The target is the transcriptional coactivator p15 (PC4) C-terminal domain-containing protein from Candidatus Bipolaricaulota, or possibly one domain of it: MDNERVIVEFERGAGQKVVVRQTEFRGKAYLDLRQFFQGDDGQWLPTKKGVSLPWELRAALIEALQKEEP

The starting binder is an antibody Fv: VH: QVQLQQSGPRLVRPSQTLSLTCAISGDSVSAPGKTWSWIRQSPSRGLEWLGRTHYYGQWENDYAVSVKSRITVNPDTSRNQFTLQLNSVTPEDTALYYCARGTLTGPFLREYFDYWGQGTLVTVSS VL: QSALTQPASVSGSPGQSITISCTGTSSILGDKVAVSWYQQHPDKAPKVLLYEDDKRPSGVSSRFSGSKSGNTASLTISGLQAEDQADYHCSSDAPGDTWVFGGGTKLTVL

Structure prediction before any mutation:
Amino acid sequence: MDNERVIVEFERGAGQKVVVRQTEFRGKAYLDLRQFFQGDDGQWLPTKKGVSLPWELRAALIEALQKEEP
Amino acid sequence: QVQLQQSGPRLVRPSQTLSLTCAISGDSVSAPGKTWSWIRQSPSRGLEWLGRTHYYGQWENDYAVSVKSRITVNPDTSRNQFTLQLNSVTPEDTALYYCARGTLTGPFLREYFDYWGQGTLVTVSS
Amino acid sequence: QSALTQPASVSGSPGQSITISCTGTSSILGDKVAVSWYQQHPDKAPKVLLYEDDKRPSGVSSRFSGSKSGNTASLTISGLQAEDQADYHCSSDAPGDTWVFGGGTKLTVL
Repeated sequence: MDNERVIVEFERGAGQKVVVRQTEFRGKAYLDLRQFFQGDDGQWLPTKKGVSLPWELRAALIEALQKEEP
Repeated sequence: QVQLQQSGPRLVRPSQTLSLTCAISGDSVSAPGKTWSWIRQSPSRGLEWLGRTHYYGQWENDYAVSVKSRITVNPDTSRNQFTLQLNSVTPEDTALYYCARGTLTGPFLREYFDYWGQGTLVTVSS
Repeated sequence: QSALTQPASVSGSPGQSITISCTGTSSILGDKVAVSWYQQHPDKAPKVLLYEDDKRPSGVSSRFSGSKSGNTASLTISGLQAEDQADYHCSSDAPGDTWVFGGGTKLTVL
């Protein structure tokens, strides 16, 4: 069902994290940034809060971010 | 079996607050992957989503822009229900109000409404 | 005016198939967007027929099927029956938590 590959995770505290994944939907790949929360059983579960870009746009995103100063 | 039972007054005067309650059986208001929404229906505007509450380790709400300044949706875990409060109503808020459970699906966690309350016709009039 | 456009009415005879269209912009009906369909009989709450364009919840007849191509979603009802006479609403859960319902289609079974 869900073809996904976790790329990186960022802790946000209080049982929250942002997960960066490659996902697939109807034969197309996406770069997905999504909030996850830790349920009562310790499992990490996705939330509706997230953004997906077509996978081919990731290079443009990387280039844009590399031009910015800290 | 999941059931949503609505309650609340059917007549509200202009400028007052419309308050409705949706009691849940067969599921928990804090269930993961579920959302709890209010949707209204009128002849002039059809079906109109108003807002939701949902539990992602903490309670979060989302509201339609058209009512965002006046709406609150509150969960009540102890009674397993959720409420609508819509402030400063006008006759344009007259509508059939539904509560609904949303289920999240697919890789983008898109929502669909799989259980609905019975509906409450609320008239806003002097 | 709804951002999802449905015909106001359609009709068909028992045993026939009919299709109800739902058209919007790419932001509302594009590749990442999932469409759901609801049946509403008079004086009753809507009931979900399809989600994610073409998936049926448990208990929904296989006579109801869906598709989406470009910016148009379609609900097809095969083997029309008298009880299919109802209003049908498409809906889109678009990015940015923006819910859109179509204006609804009244199906008459003649």

Binder residues carry the prefix HC (heavy chain) or LC (light chain), and unprefixed residues belong to the target. Numbering is sequential along each chain. Structures and outcomes alike are computed, so a prediction stands in for an assay in every comparison.

The site spans strands and loops. The strands present the rings of F25, Y30 and F37, along with L45 and P46, while the loops carry R26, T47, K48 and K49. In the starting complex, CDR-H2 lies against F37 and K49, CDR-H3 reaches from F25 to K48, and the LC meets R26, K28 and K48. Each mutant is built on the current lead, initially this starting Fv.

HC Y56F/G57I/F108W alters two loops. HC Y56 rests against F37, T47, K48 and K49 and hydrogen bonds to Q16 and the K48 backbone. HC G57 grazes Q16 and F37, and HC F108 sits against F25, Y30 and S52. This mutant is dropped, with far worse predicted binding. It cannot be placed reliably on the target, so its contacts are unknown. A lost hydroxyl, a stiffer loop or an oversized ring could each contribute.

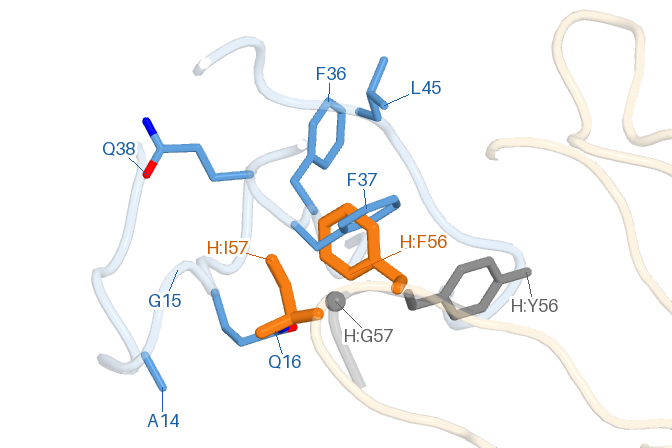
HC Y56F/G57I is overlaid on the starting pose near Q16, F37 and L45, with old side chains gray, new ones orange and target residues blue. Throughout, dashed lines are the polar contacts of just the one model drawn; the text follows the consensus of the predictions, so the two can differ.

HC G57R/F108A/L109F changes the same glycine and phenylalanine, together with HC L109, which touches P46 and T47 and makes a backbone hydrogen bond to K48. These edits severely impair predicted binding and are discarded. Again no dependable pose emerges. Stripping away the ring that covers F25 and Y30 is a plausible cost, but it cannot be separated from the bulk added at the other positions.

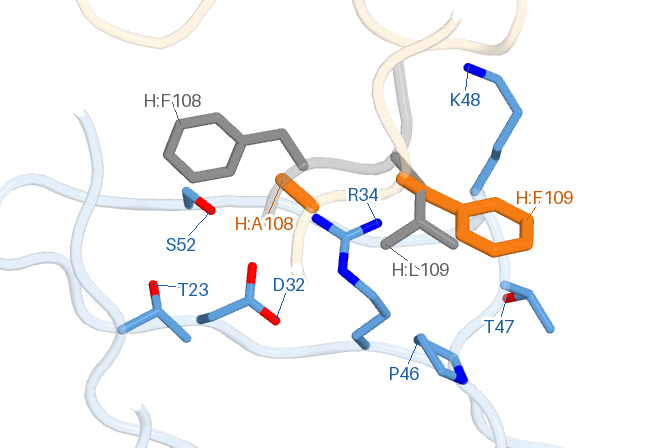
HC F108A/L109F is shown with P46, T47, K48 and S52.

HC Y56K replaces only the tyrosine that lies between F37 and the K48 loop. Under this edit, predicted affinity falls steeply, and the current lead stands. The bound arrangement is uncertain, but a positive charge beside K48 and K49 would probably be repelled.

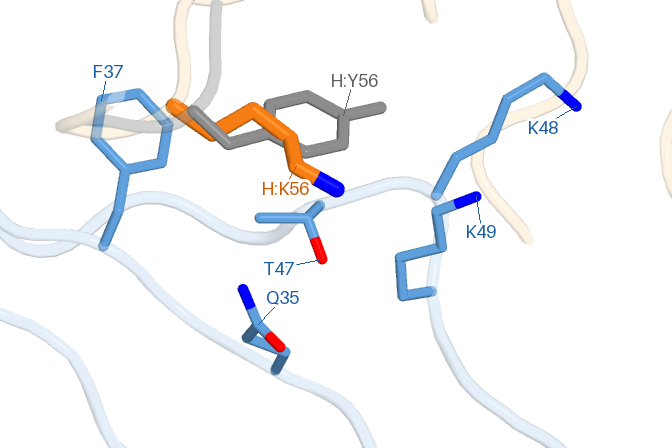
HC Y56K is shown with F37, T47, K48 and K49.

HC E60D shortens a CDR-H2 acid that forms a salt bridge with K49. Against the current lead, the mutant ranks about equally for predicted binding and is not adopted. Aspartate keeps the bridge, although HC Y56 loses its contacts with K48. Either length of acid appears able to serve K49.

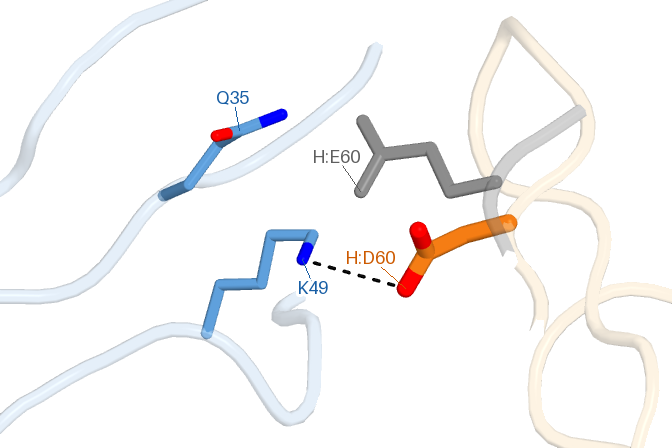
HC E60D is shown with Q35 and K49.

HC Y56F/E60R removes the hydroxyl from the tyrosine beside K48 and reverses the charge that pairs with K49. This binder is predicted to underperform the current lead and is set aside. No trustworthy pose is available. Swapping a salt bridge for like charges is a likely penalty, though the missing hydroxyl may also matter.

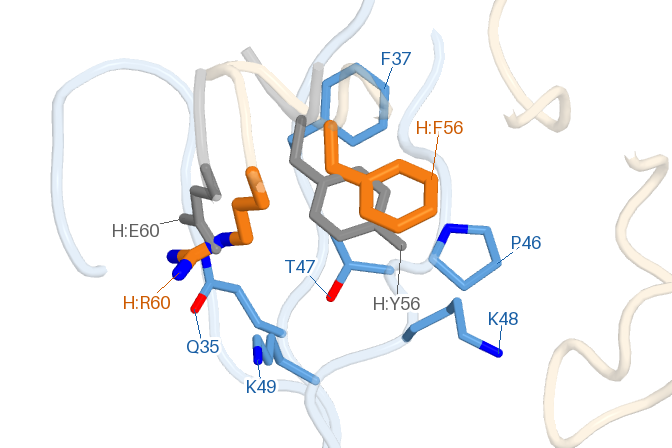
HC Y56F/E60R is shown with F37, T47, K48 and K49.

HC Y56E/LC D97W puts an acid in place of the tyrosine on F37 and the lysine loop, and a large ring in place of a CDR-L3 aspartate that only brushes K48. The mutant is a keeper: it is predicted to bind better and becomes the current lead. HC E56 still touches F37 and T47 and bonds to the K48 backbone, while LC W97 merely skims K48 and K49. HC R110 no longer sits near the like charge of K48, and HC R52 stops pressing on that lysine. An acid plausibly suits this positive loop, consistent with the result for HC Y56K, but neither edit is tested alone.

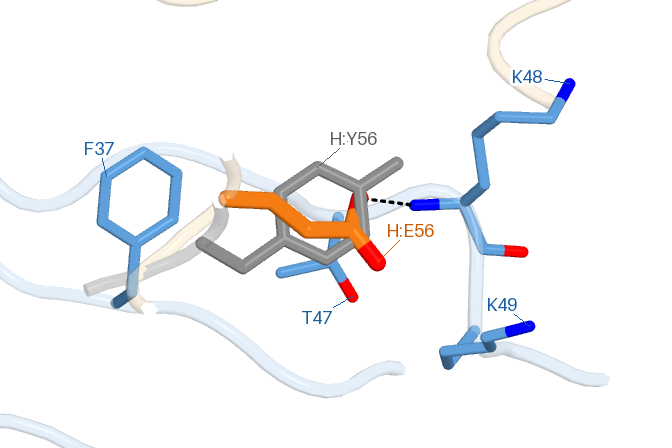
HC Y56E is shown with F37, T47, K48 and K49.

LC D53T removes the CDR-L2 charge that pairs with R26. The edit has essentially no effect on predicted binding and is not retained. Threonine leans against R26, LC V33 loses its backbone hydrogen bond to that arginine, and HC P107 gains one to R21. The salt bridge seems replaceable, perhaps because other contacts compensate.

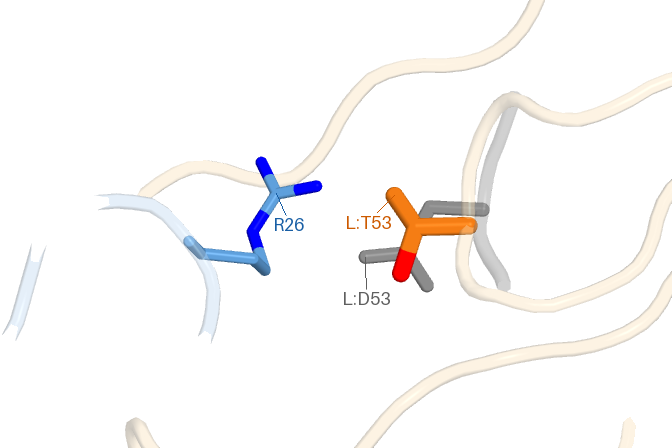
LC D53T is shown with R26.

LC W97N exchanges the tryptophan at the fringe of K48 and K49 for a small amide. Computed affinity moves upward, making this the current lead. Asparagine hardly reaches K48, and the HC P107 backbone bond to R21 appears. That bond also accompanies the neutral LC D53T, so the contacts do not really explain the gain. A polar residue may simply suit this edge better than a bulky ring.

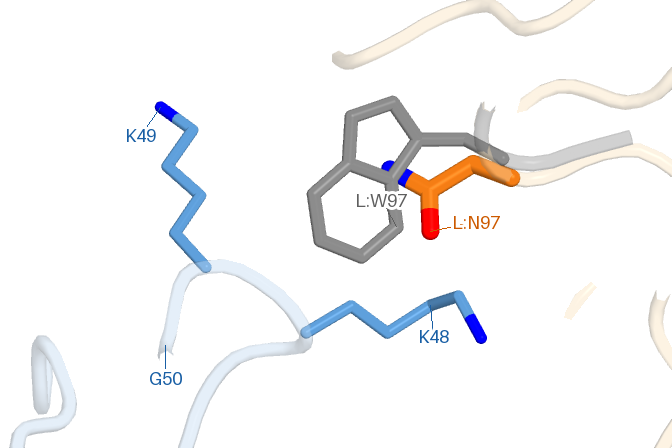
LC W97N is shown with K48, K49 and G50.

HC F108Y adds a hydroxyl to the CDR-H3 ring seated against F25, Y30 and S52. The mutant ranks below the current lead for predicted binding, so phenylalanine stays. Tyrosine hydrogen bonds to T23 and touches F25 and D32, but leaves Y30 and S52. HC P107 also loses F25, and LC K32 trades its bond to the S52 backbone for simple contact. Satisfying the hydroxyl apparently pulls the ring out of its seat, showing how a new hydrogen bond can cost more than it returns.

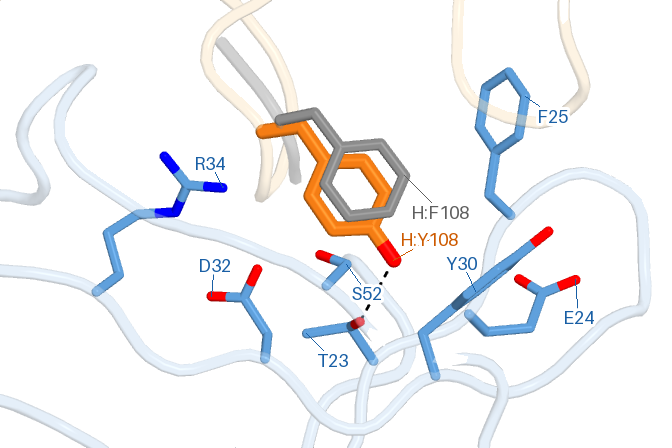
HC F108Y is shown with T23, F25, Y30, D32 and S52.

HC H54L replaces a CDR-H2 histidine in marginal contact with K48. This binder roughly matches the current lead in predicted affinity and is not carried forward. Leucine does settle against K48, but HC L104 already touches that lysine, and further cover may add little.

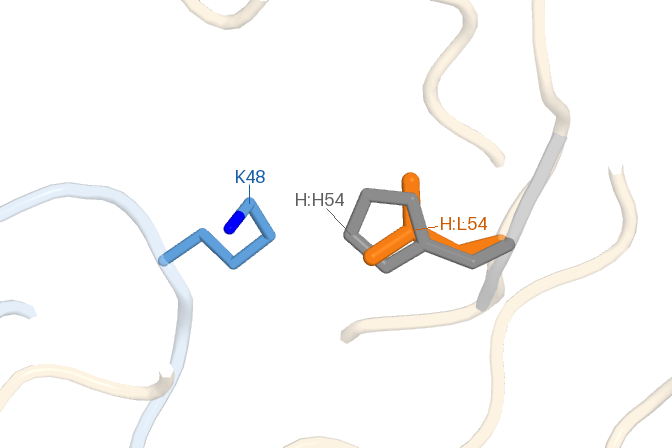
HC H54L is shown with K48.

HC G33L/LC V33G adds a side chain at a CDR-H1 position with no stable target contact, and removes one from a CDR-L1 residue whose backbone bonds to R26. The mutant is kept as the current lead, with better predicted binding. HC L33 now rests on P46, LC G33 preserves the bond to R26, and the HC P107 bond to R21 disappears. Leucine against proline is an attractive nonpolar explanation, although a more flexible CDR-L1 could contribute too.

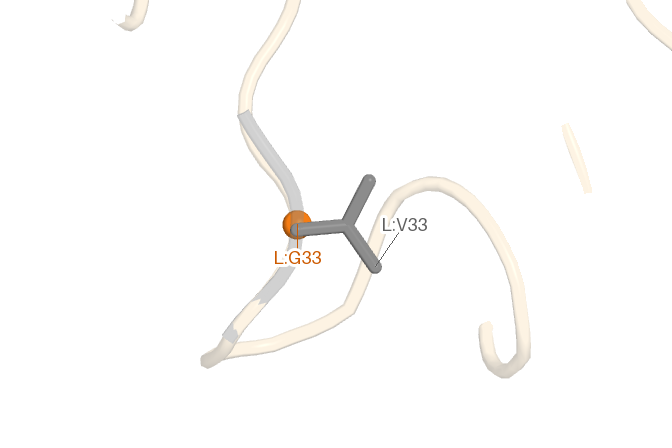
LC V33G is shown, with no target residue near enough to draw.

HC R52D/F108K reverses a positive CDR-H2 charge near K48 and substitutes lysine for the ring on F25, Y30 and S52. Together, the edits weaken predicted binding and are rejected. HC D52 and HC D62 both gain salt bridges to K48, and HC K108 still reaches Y30 and S52. However, both HC K108 and HC P107 are off F25, HC Y55 leaves F37, and HC L109 loses its backbone bond to K48. Lost aromatic packing probably outweighs the improved charge pairing, leaving the value of HC R52D alone unknown.

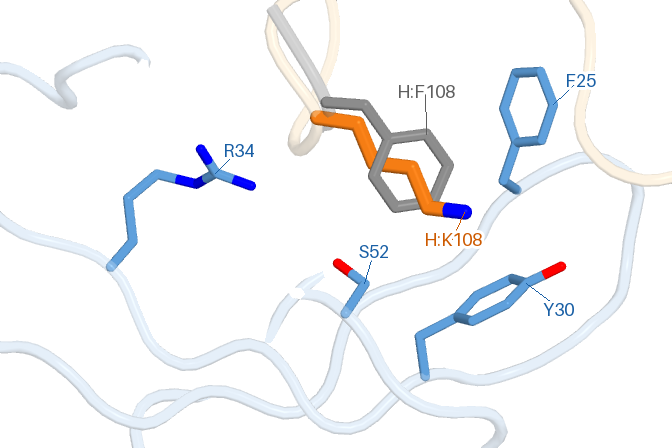
HC F108K is shown with F25, Y30, R34 and S52.

HC E56Y/Q58R restores tyrosine where glutamate contacts F37, T47 and the K48 backbone, and replaces a glutamine that grazes K49. Modelled affinity moves downward, and the current lead is unchanged. Tyrosine keeps those contacts, adds packing against K48 and makes a backbone bond to Q16, which the arginine scarcely reaches. The likely problem is charge, since the pair removes an acid and adds a base beside the target's lysines. The blame cannot be divided between the edits.

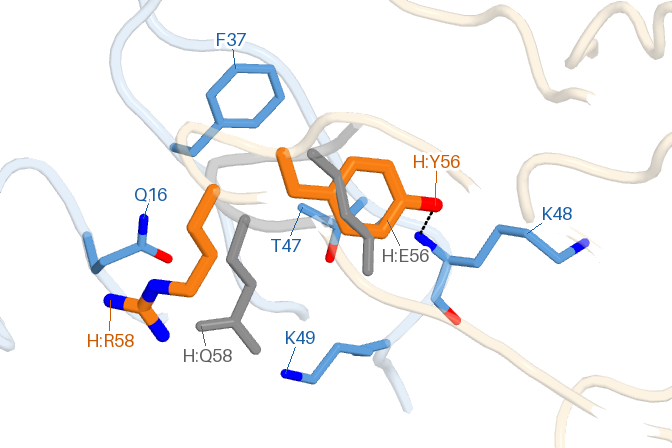
HC E56Y/Q58R is shown with Q16, F37, K48 and K49.

HC R110H/LC D53I/LC W99I changes the aspartate paired with R26, plus a CDR-H3 arginine and a CDR-L3 tryptophan that both lack persistent target contacts. This mutant is predicted to outbind the current lead and takes its place. HC H110 meets F25, LC I53 lies against R26, and LC I99 stays off the target. LC N97 now rests on K48 and LC K68 gains a backbone bond to R26, while the backbone bonds from HC L109 to K48 and LC G33 to R26 are lost. Extra cover on F25 and packing along R26 may explain the gain, but no single edit can claim it.

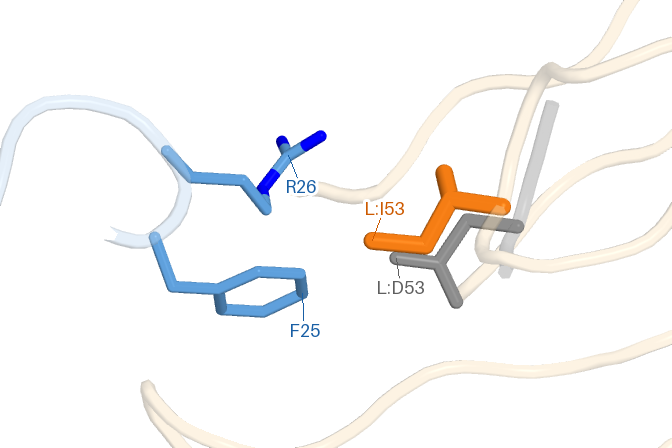
LC D53I is shown with F25 and R26.

LC E52I makes a CDR-L2 residue that touches F25 hydrophobic. The binder is about level with the current lead in predicted affinity, so glutamate stays. Isoleucine touches F25 as well, suggesting that this contact depends little on charge.

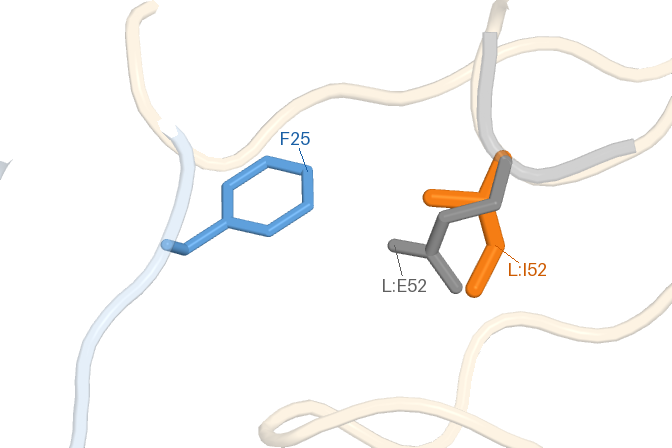
LC E52I is shown with F25.

The best design of the series carries HC G33L/Y56E/R110H and LC V33G/D53I/D97N/W99I. It is predicted to bind far better than the start, and its interface is modelled with confidence.

Its sequence is: VH: QVQLQQSGPRLVRPSQTLSLTCAISGDSVSAPLKTWSWIRQSPSRGLEWLGRTHYEGQWENDYAVSVKSRITVNPDTSRNQFTLQLNSVTPEDTALYYCARGTLTGPFLHEYFDYWGQGTLVTVSS VL: QSALTQPASVSGSPGQSITISCTGTSSILGDKGAVSWYQQHPDKAPKVLLYEIDKRPSGVSSRFSGSKSGNTASLTISGLQAEDQADYHCSSDAPGNTIVFGGGTKLTVL

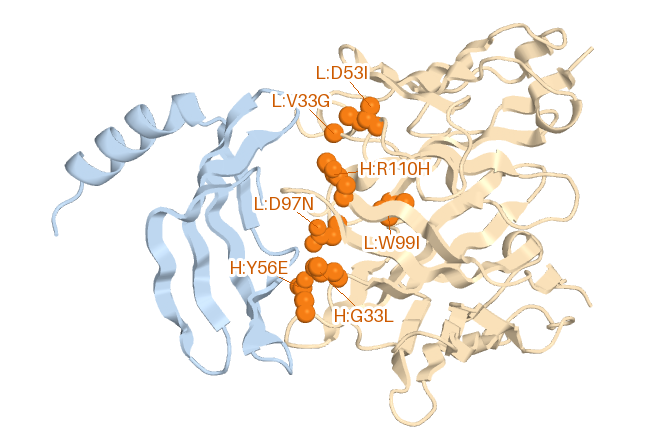
The whole final complex is shown with the target pale blue, the binder pale orange and the side chains that differ from the start as orange spheres.

For this target, the predictions favor acids around K48 and K49, supplied by HC E56, LC D93 and either glutamate or aspartate at HC 60. They also favor phenylalanine at HC 108, seated against F25, Y30 and S52, with HC P107 and HC H110 helping to cover F25. Nonpolar side chains at HC 32, HC 33 and HC 109 cover L45 and P46, and HC Y55 meets F37. The support for HC E56, HC L33 and HC H110 comes from combined edits, and several other contacts are never varied.

The edges appear more tolerant: LC 52, LC 53 and HC 54 accept polar or hydrophobic residues, and LC 97 does better with asparagine than tryptophan. The predictions argue against adding positive charge to CDR-H2 near the lysine loop, and against giving up the fit of HC F108, even when the mutant gains a hydrogen bond or a salt bridge.